# Mutating a minibinder against 5-formyltetrahydrofolate cyclo-ligase

The target was 5-formyltetrahydrofolate cyclo-ligase from a Candidatus Saccharibacteria bacterium.

Target sequence: MTKAGGKKDALRRELLARRSSLRPREVKAASAQLAARVQSAADWSVVRSVHIYDSLPHLGEVETRPIIDWLAAKQPHVTVTIGQAASNAVFPEEEFDVIFVPVVGFDREGFRLGMGGGWYDRWLAAQPQAQKIGLAYAWAELPHLPHEAHDIPLDCVVTEKEVIVLRATGE

Starting binder: MTLPEVISELLDEARDRRLERRPAAPARRDDGDDPRRRRLLSRRTREADGRPFLLDVYFSLASGDEGIFLVIRPVPR

Computed backbone of the complex, before any changes:
Amino acid sequence: MTKAGGKKDALRRELLARRSSLRPREVKAASAQLAARVQSAADWSVVRSVHIYDSLPHLGEVETRPIIDWLAAKQPHVTVTIGQAASNAVFPEEEFDVIFVPVVGFDREGFRLGMGGGWYDRWLAAQPQAQKIGLAYAWAELPHLPHEAHDIPLDCVVTEKEVIVLRATGE
Amino acid sequence: MTLPEVISELLDEARDRRLERRPAAPARRDDGDDPRRRRLLSRRTREADGRPFLLDVYFSLASGDEGIFLVIRPVPR
Repeated sequence: MTKAGGKKDALRRELLARRSSLRPREVKAASAQLAARVQSAADWSVVRSVHIYDSLPHLGEVETRPIIDWLAAKQPHVTVTIGQAASNAVFPEEEFDVIFVPVVGFDREGFRLGMGGGWYDRWLAAQPQAQKIGLAYAWAELPHLPHEAHDIPLDCVVTEKEVIVLRATGE
Repeated sequence: MTLPEVISELLDEARDRRLERRPAAPARRDDGDDPRRRRLLSRRTREADGRPFLLDVYFSLASGDEGIFLVIRPVPR
């Protein structure tokens, strides 16, 4: 294990422990605030296809169902593909305009900690045109994450407190 | 049923099918070069705010029992 890999593993364990200690009401409240902020995270009028994971709120994960509900109700022109959580080795091969990415931790350069399997990084490398929007708690921000040259940074991170634009798309 | 209730029901169904482990699929069927390599399990049509949409549940054969998706589509014009 490299020093960078060991540091990432320790940070991941710490952030996951904090996430699992959240009470259900805290998860629900933060998830609702975050879902509202998603509405301004992209120009939805030009988005045609979205991928989003079905999150696991019993593990403290930000709830994605409010975002799915909003897309279905208020963005009916959008095809929404919903996959299982980050341990899923099967990703759709079609191209997406927006991909929501599960985030355990992130930094302001757009790099993230996921669950450690590397599945999203491999898939996102095959999705160069997609806007990559990370969903995270505000407290999961880190000052710096080590990263490799092949790691795929996020374009945007949405938290319950703000929309953090890291790579502007069509601004 | 409201649209969020329908979506939640289908997401729970998709999760339950994954947890129950679908019986072993027949020998791999090559449906051409379809990159999704999916089998439609269920389709429902629903209306929200006067707009119809399709709710498709797919099973992917590419990675065994972990490839269940729900797709919400606009109804084609």

All structures and binding effects here were computed, and none has been tested in the lab.

## The first helix and the strands

Leu11Phe with Pro74Gln likely made the binder looser than the starting design, the initial reference. Leu11, in the binder's first helix, had rested against target Asp54, Arg65 and Ile82, and loop residue Pro74 against target His77 and Thr79. The mutant could not be docked reliably, leaving the blame unassigned.

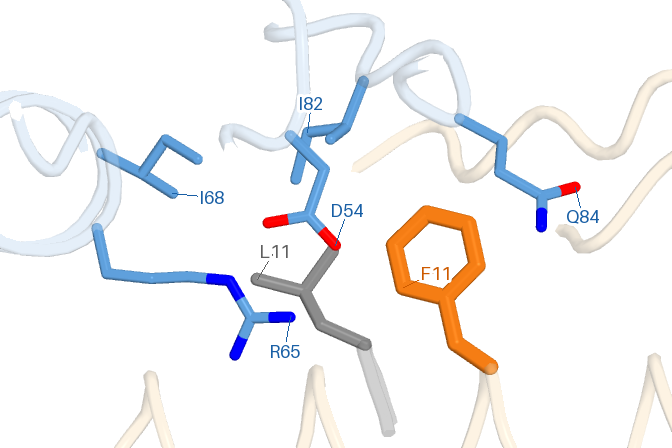
Leu11Phe near target Asp54, Arg65, Ile68, Ile82 and Gln84, with the old side chain gray, the new one orange and target residues blue. Here and below, any dashes link polar atoms that lie close in one sampled model; only those that persist from model to model count as bonds in the text.

Given Arg51Tyr and Gly67Ser, predicted binding dropped. Arg51, on the binder's second strand, had leaned on target Pro76, while third-strand Gly67 grazed target Val90. A rigid ring or an added side chain may have fitted poorly, but the mutant's placement was too uncertain to tell.

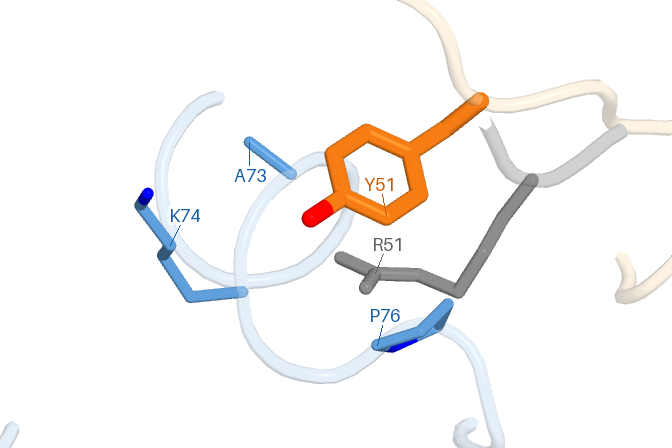
Arg51Tyr near target Ala73, Lys74 and Pro76.

Introducing Arg51Lys and Ile68Val brought a decline in modeled binding. Lys51 kept the charge but lost the contact with target Pro76. On the third strand, Ile68 had brushed target Ile82, Gly83 and Gln84, whereas the smaller valine reached only Gln84. Shorter side chains may have thinned the packing.

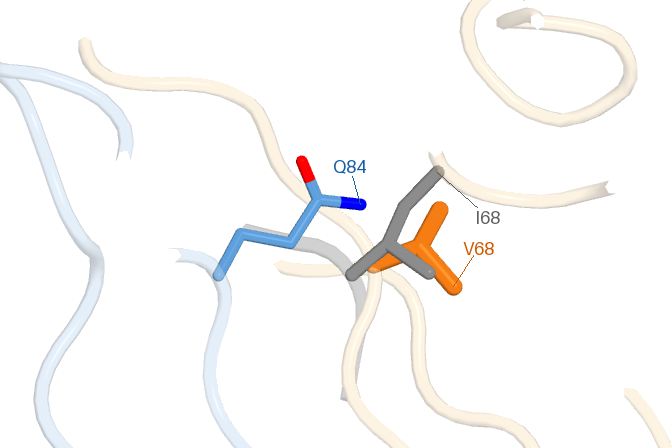
Ile68Val beside target Gln84.

Relative to the reference, Leu3Glu with Ile72Ala greatly weakened the predicted association, leaving no dependable binding mode. Helix residue Leu3 had touched target Ala72. Third-strand Ile72 had paired its backbone with target Val80 and laid its side chain on Ile82. Both mutations removed hydrophobic surface, a plausible cause.

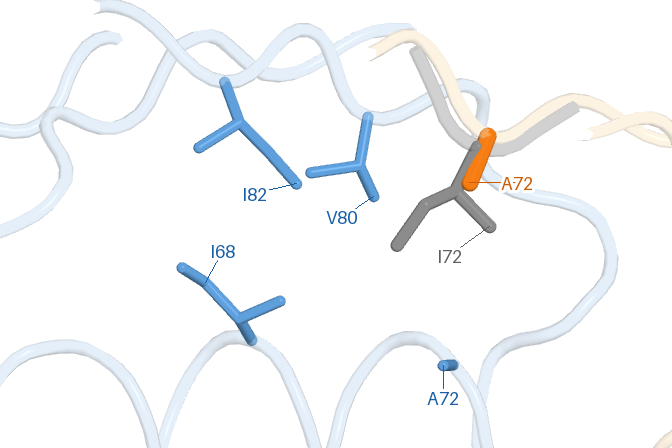
Ile72Ala near target Ile68, Ala72, Val80 and Ile82.

Basically, Ile72Gln with Arg73Met pushed predicted binding downward, and the complex was again unresolved. The binder's Arg73 had only skimmed target Thr79, so suspicion fell on position 72. Like alanine, polar glutamine would be a poor substitute for isoleucine against target Ile82, though neither was tested alone.

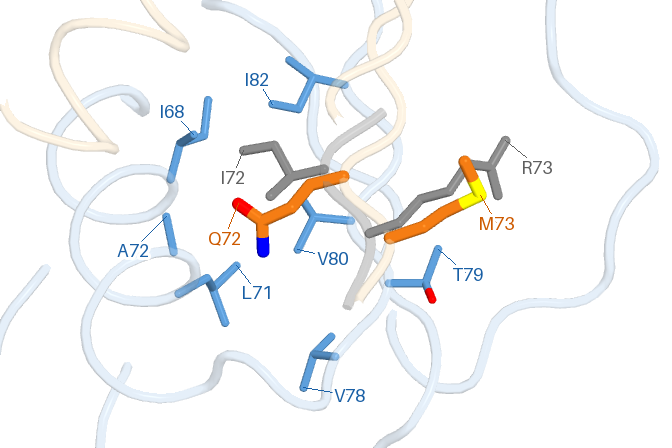
Ile72Gln and Arg73Met near target Ile68, Leu71, Ala72, Val78, Thr79, Val80 and Ile82.

## Around target Arg65

Ser8Val with Arg15Ala likely made the binder looser. In the binder's helix, Ser8 had hydrogen-bonded to target Arg65. Arg15 had formed a salt bridge with target Asp54 and a hydrogen bond to the Ser55 backbone, despite lying near the like-charged Arg65. Neither new side chain could make such bonds, and no trustworthy complex emerged.

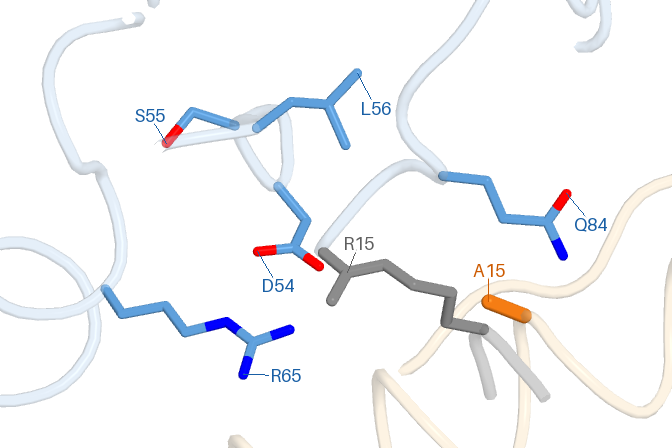
Arg15Ala near target Asp54, Ser55, Leu56, Arg65 and Gln84.

With Ser8Asp and Leu11Phe, predicted binding rose sharply, and this mutant became the reference. Asp8 turned serine's hydrogen bond to target Arg65 into a salt bridge, while binder Asp12 lost its own bridge to that arginine. Phe11 lay on target Ile82 and Gln84, where leucine had touched Asp54, Arg65 and Ile82.

The binder also shifted: Pro4 and Ile7 engaged target Arg65, Arg51 bonded to the target's Ala72 backbone, and Leu3 left Ala72. Since Phe11 had also appeared in the first mutant, either Pro74Gln was the trouble there or the ring needed Asp8's help.

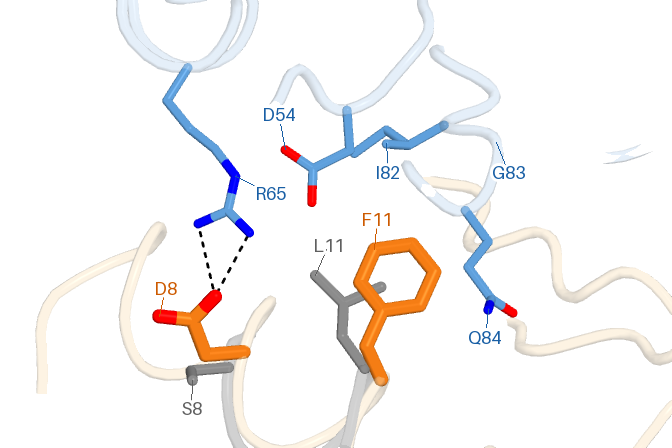
Leu11Phe and Ser8Asp near target Asp54, Arg65, Ile82, Gly83 and Gln84, with the old binder laid onto the new pose.

Adding Pro4Ser and Ser60Leu gave a further improvement in predicted binding, and both were carried into a new reference. Binder Ser4 kept proline's backbone hydrogen bond to target Arg65 and added one through its hydroxyl, giving up contact with target Asp69. Second-strand Leu60 met target Val90 as serine had, but with a greasier side chain. Binder Arg36 also gained bonds to target Phe91 and Glu93. Either mutation could have supplied the benefit.

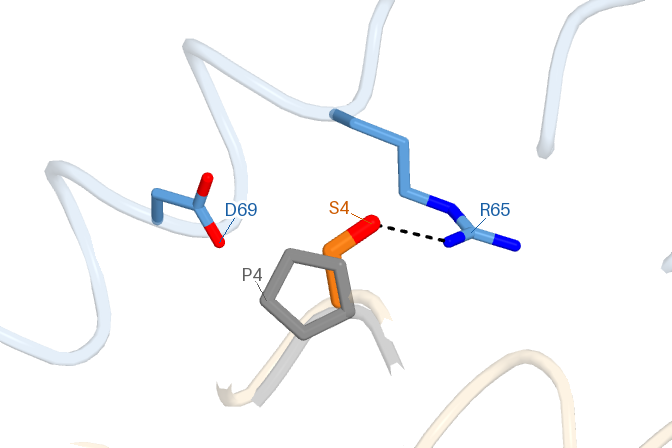
Pro4Ser beside target Arg65 and Asp69.

## The strands and their neighbors

Phe53His with Arg73Lys greatly weakened the modeled association. Second-strand Phe53 had packed against target Ala72; histidine kept that contact and added a hydrogen bond to its backbone. Binder position 73 had no lasting target contact either way. Meanwhile, binder Arg51 lost its bond to Ala72, and Arg38 its salt bridge to target Glu94. Perhaps the site preferred a nonpolar ring, but the contacts did not explain so large a drop.

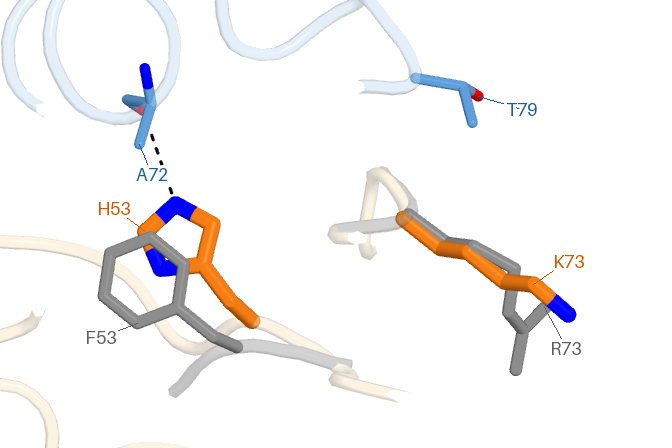
Phe53His and Arg73Lys near target Ala72 and Thr79.

Ser42Arg with Ala62Arg nudged no new side chain into firm contact and pushed predicted binding downward. Binder position 42, on the first strand, stayed clear of the target, and second-strand position 62 still only grazed target Val90. Binder Arg36 lost its bonds to target Phe91 and Glu93, possibly disturbed by the added positive charge.

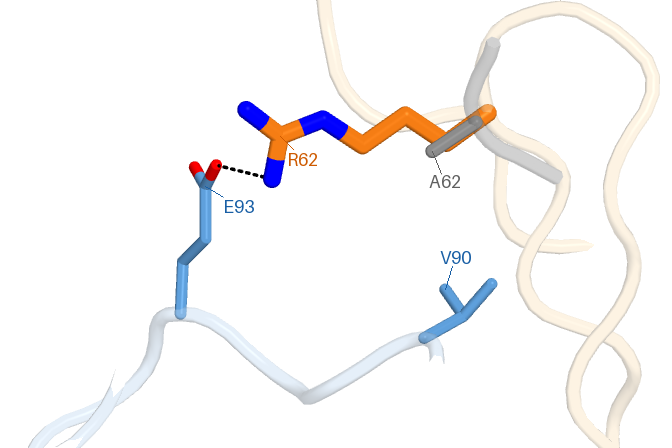
Ala62Arg near target Val90 and Glu93.

## The helix face and the target's loops

Phe11Asp with Arg73Tyr likely made the binder far looser, with no reliable placement on the target. Binder Arg73 had held no lasting contact, whereas Phe11 had covered target Asp54, Ile82 and Gln84. Aspartate would strip away that cover and put a negative charge near Asp54, making it the likelier culprit.

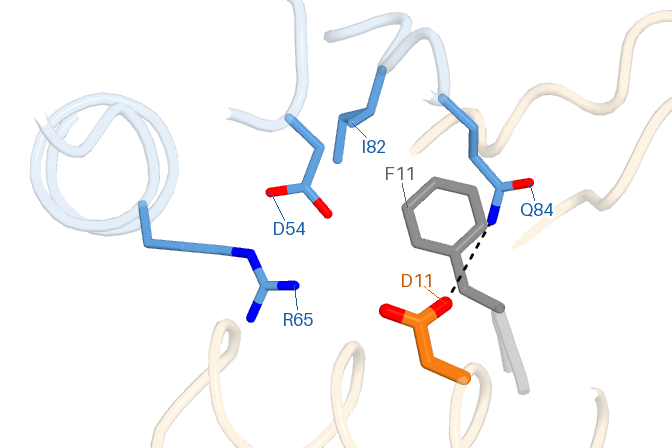
Phe11Asp near target Asp54, Arg65, Ile82 and Gln84.

Given Asp56Thr and Asp65Arg, predicted binding stayed about level, so the reference stood. Binder position 56, on the second strand, remained out of contact. On the third strand, Asp65 had touched target Asn88, and the longer arginine reached Val90 and Trp119 instead. Binder Pro74 lost its contacts while others formed, so gains and losses may have canceled.

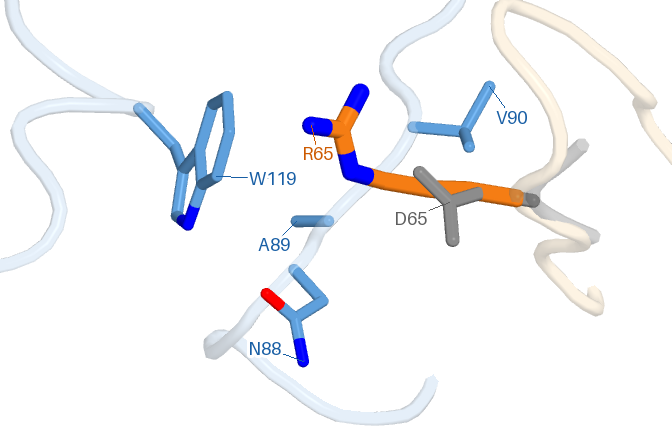
Asp65Arg, paired with Asp56Thr, near target Asn88, Ala89, Val90 and Trp119.

Introducing Leu55Phe with Asp65Arg produced no real shift in predicted binding. Second-strand position 55 did not engage the target as either residue. The binder's new arginine again lay on target Val90 and Trp119, now also hydrogen-bonding to the Ala89 backbone. Position 65 thus seemed to tolerate either charge.

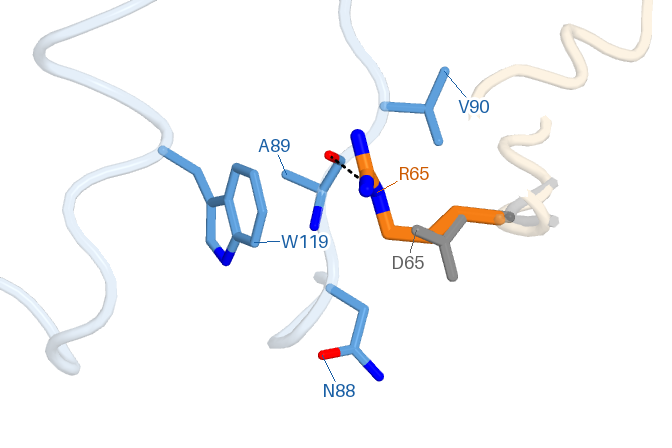
Asp65Arg, paired with Leu55Phe, near target Asn88, Ala89, Val90 and Trp119.

Relative to the reference, Arg29Ala with Arg36Leu did not appreciably alter the computed association. Both sat in binder loops, with position 29 making no sustained contact. Leu36 still touched target Glu93 but lost arginine's salt bridge to it and the hydrogen bond to the Phe91 backbone. Binder Leu60 picked up target Pro92. Those polar bonds appeared dispensable, so their earlier loss probably did not explain the Ser42Arg and Ala62Arg result.

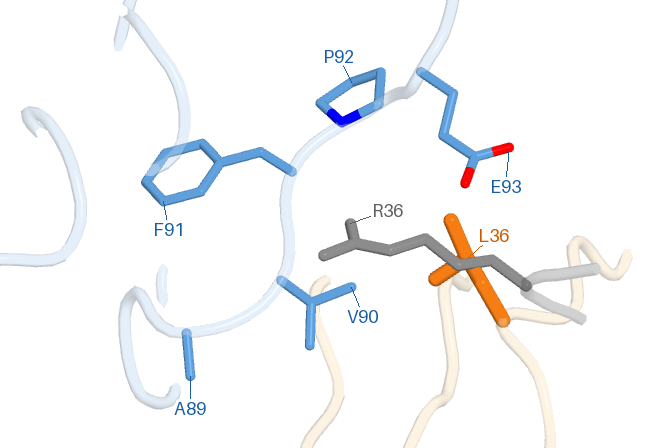
Arg36Leu near target Ala89, Val90, Phe91, Pro92 and Glu93.

## The start of the first helix

Ile7Gly with Arg18Lys pushed predicted binding steeply downward. Binder position 18 had no persistent contact before or after. Ile7 had lain against target Arg65, and glycine lost that contact. Binder Ser4 switched from Arg65 to target Asp69, and Asp8 came near the like-charged target Asp54. Glycine, which offers no side chain and destabilizes helices, probably let this segment slip.

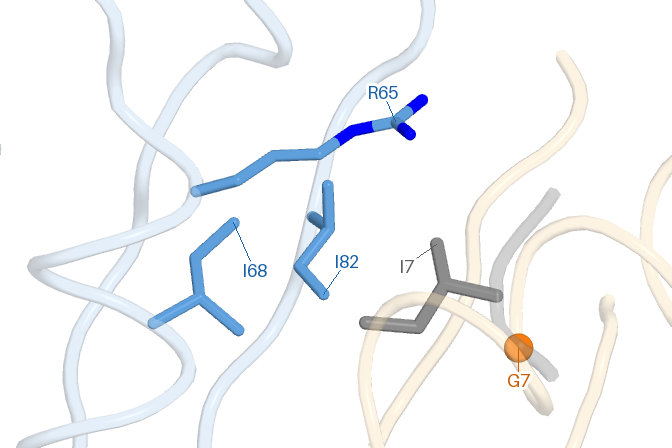
Ile7Gly near target Arg65, Ile68 and Ile82.

Asp8Asn with Arg73Leu likely left the binder neither tighter nor looser. Asn8 replaced the salt bridge to target Arg65 with a hydrogen bond, and binder position 73 remained unengaged. New backbone bonds to target Ser87 and Pro76 may have compensated, but a charge at position 8 did not appear essential.

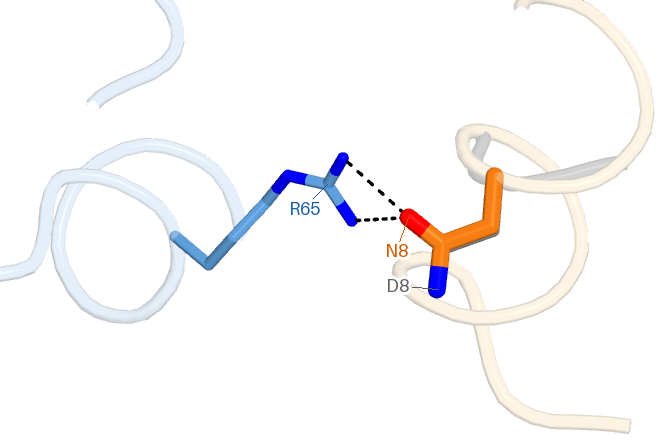
Asp8Asn beside target Arg65.

## What this target wants

The best design carried Pro4Ser, Ser8Asp, Leu11Phe and Ser60Leu. It had a confidently modeled interface and was predicted to bind far better than the start.

Final binder: MTLSEVIDELFDEARDRRLERRPAAPARRDDGDDPRRRRLLSRRTREADGRPFLLDVYFLLASGDEGIFLVIRPVPR

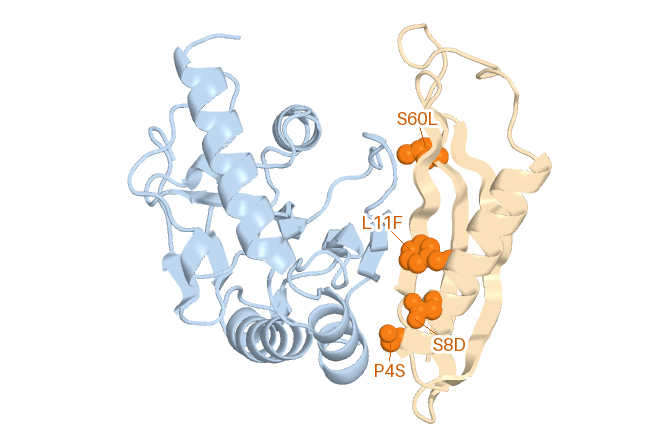
The final complex, with the target pale blue, the binder pale orange and side chains that differ from the start as orange spheres.

The predictions favored a helix that surrounded target Arg65, with serine at binder position 4, isoleucine at 7 and a hydrogen-bond acceptor, aspartate or asparagine, at 8. In that setting they favored phenylalanine at 11, over target Ile82 and Gln84.

Alongside the helix, the backbone of binder Ile68, Leu70 and Ile72 paired with target Gln84, Ile82 and Val80, and the side chains at 70 and 72 added hydrophobic contact with Ile82. The favored design also kept binder Arg51 and Phe53 at target Ala72, and Leu60 against Val90. Binder positions 29, 36, 55, 56 and 65 tolerated the changes tried, and extra contacts from 65 brought no predicted gain.

Because mutations came in pairs, the warnings are inferences. The predictions argued against glycine at binder position 7, an acid at 11, histidine at 53, a small or polar residue at 72, and removing the polar side chains at 8 and 15 together.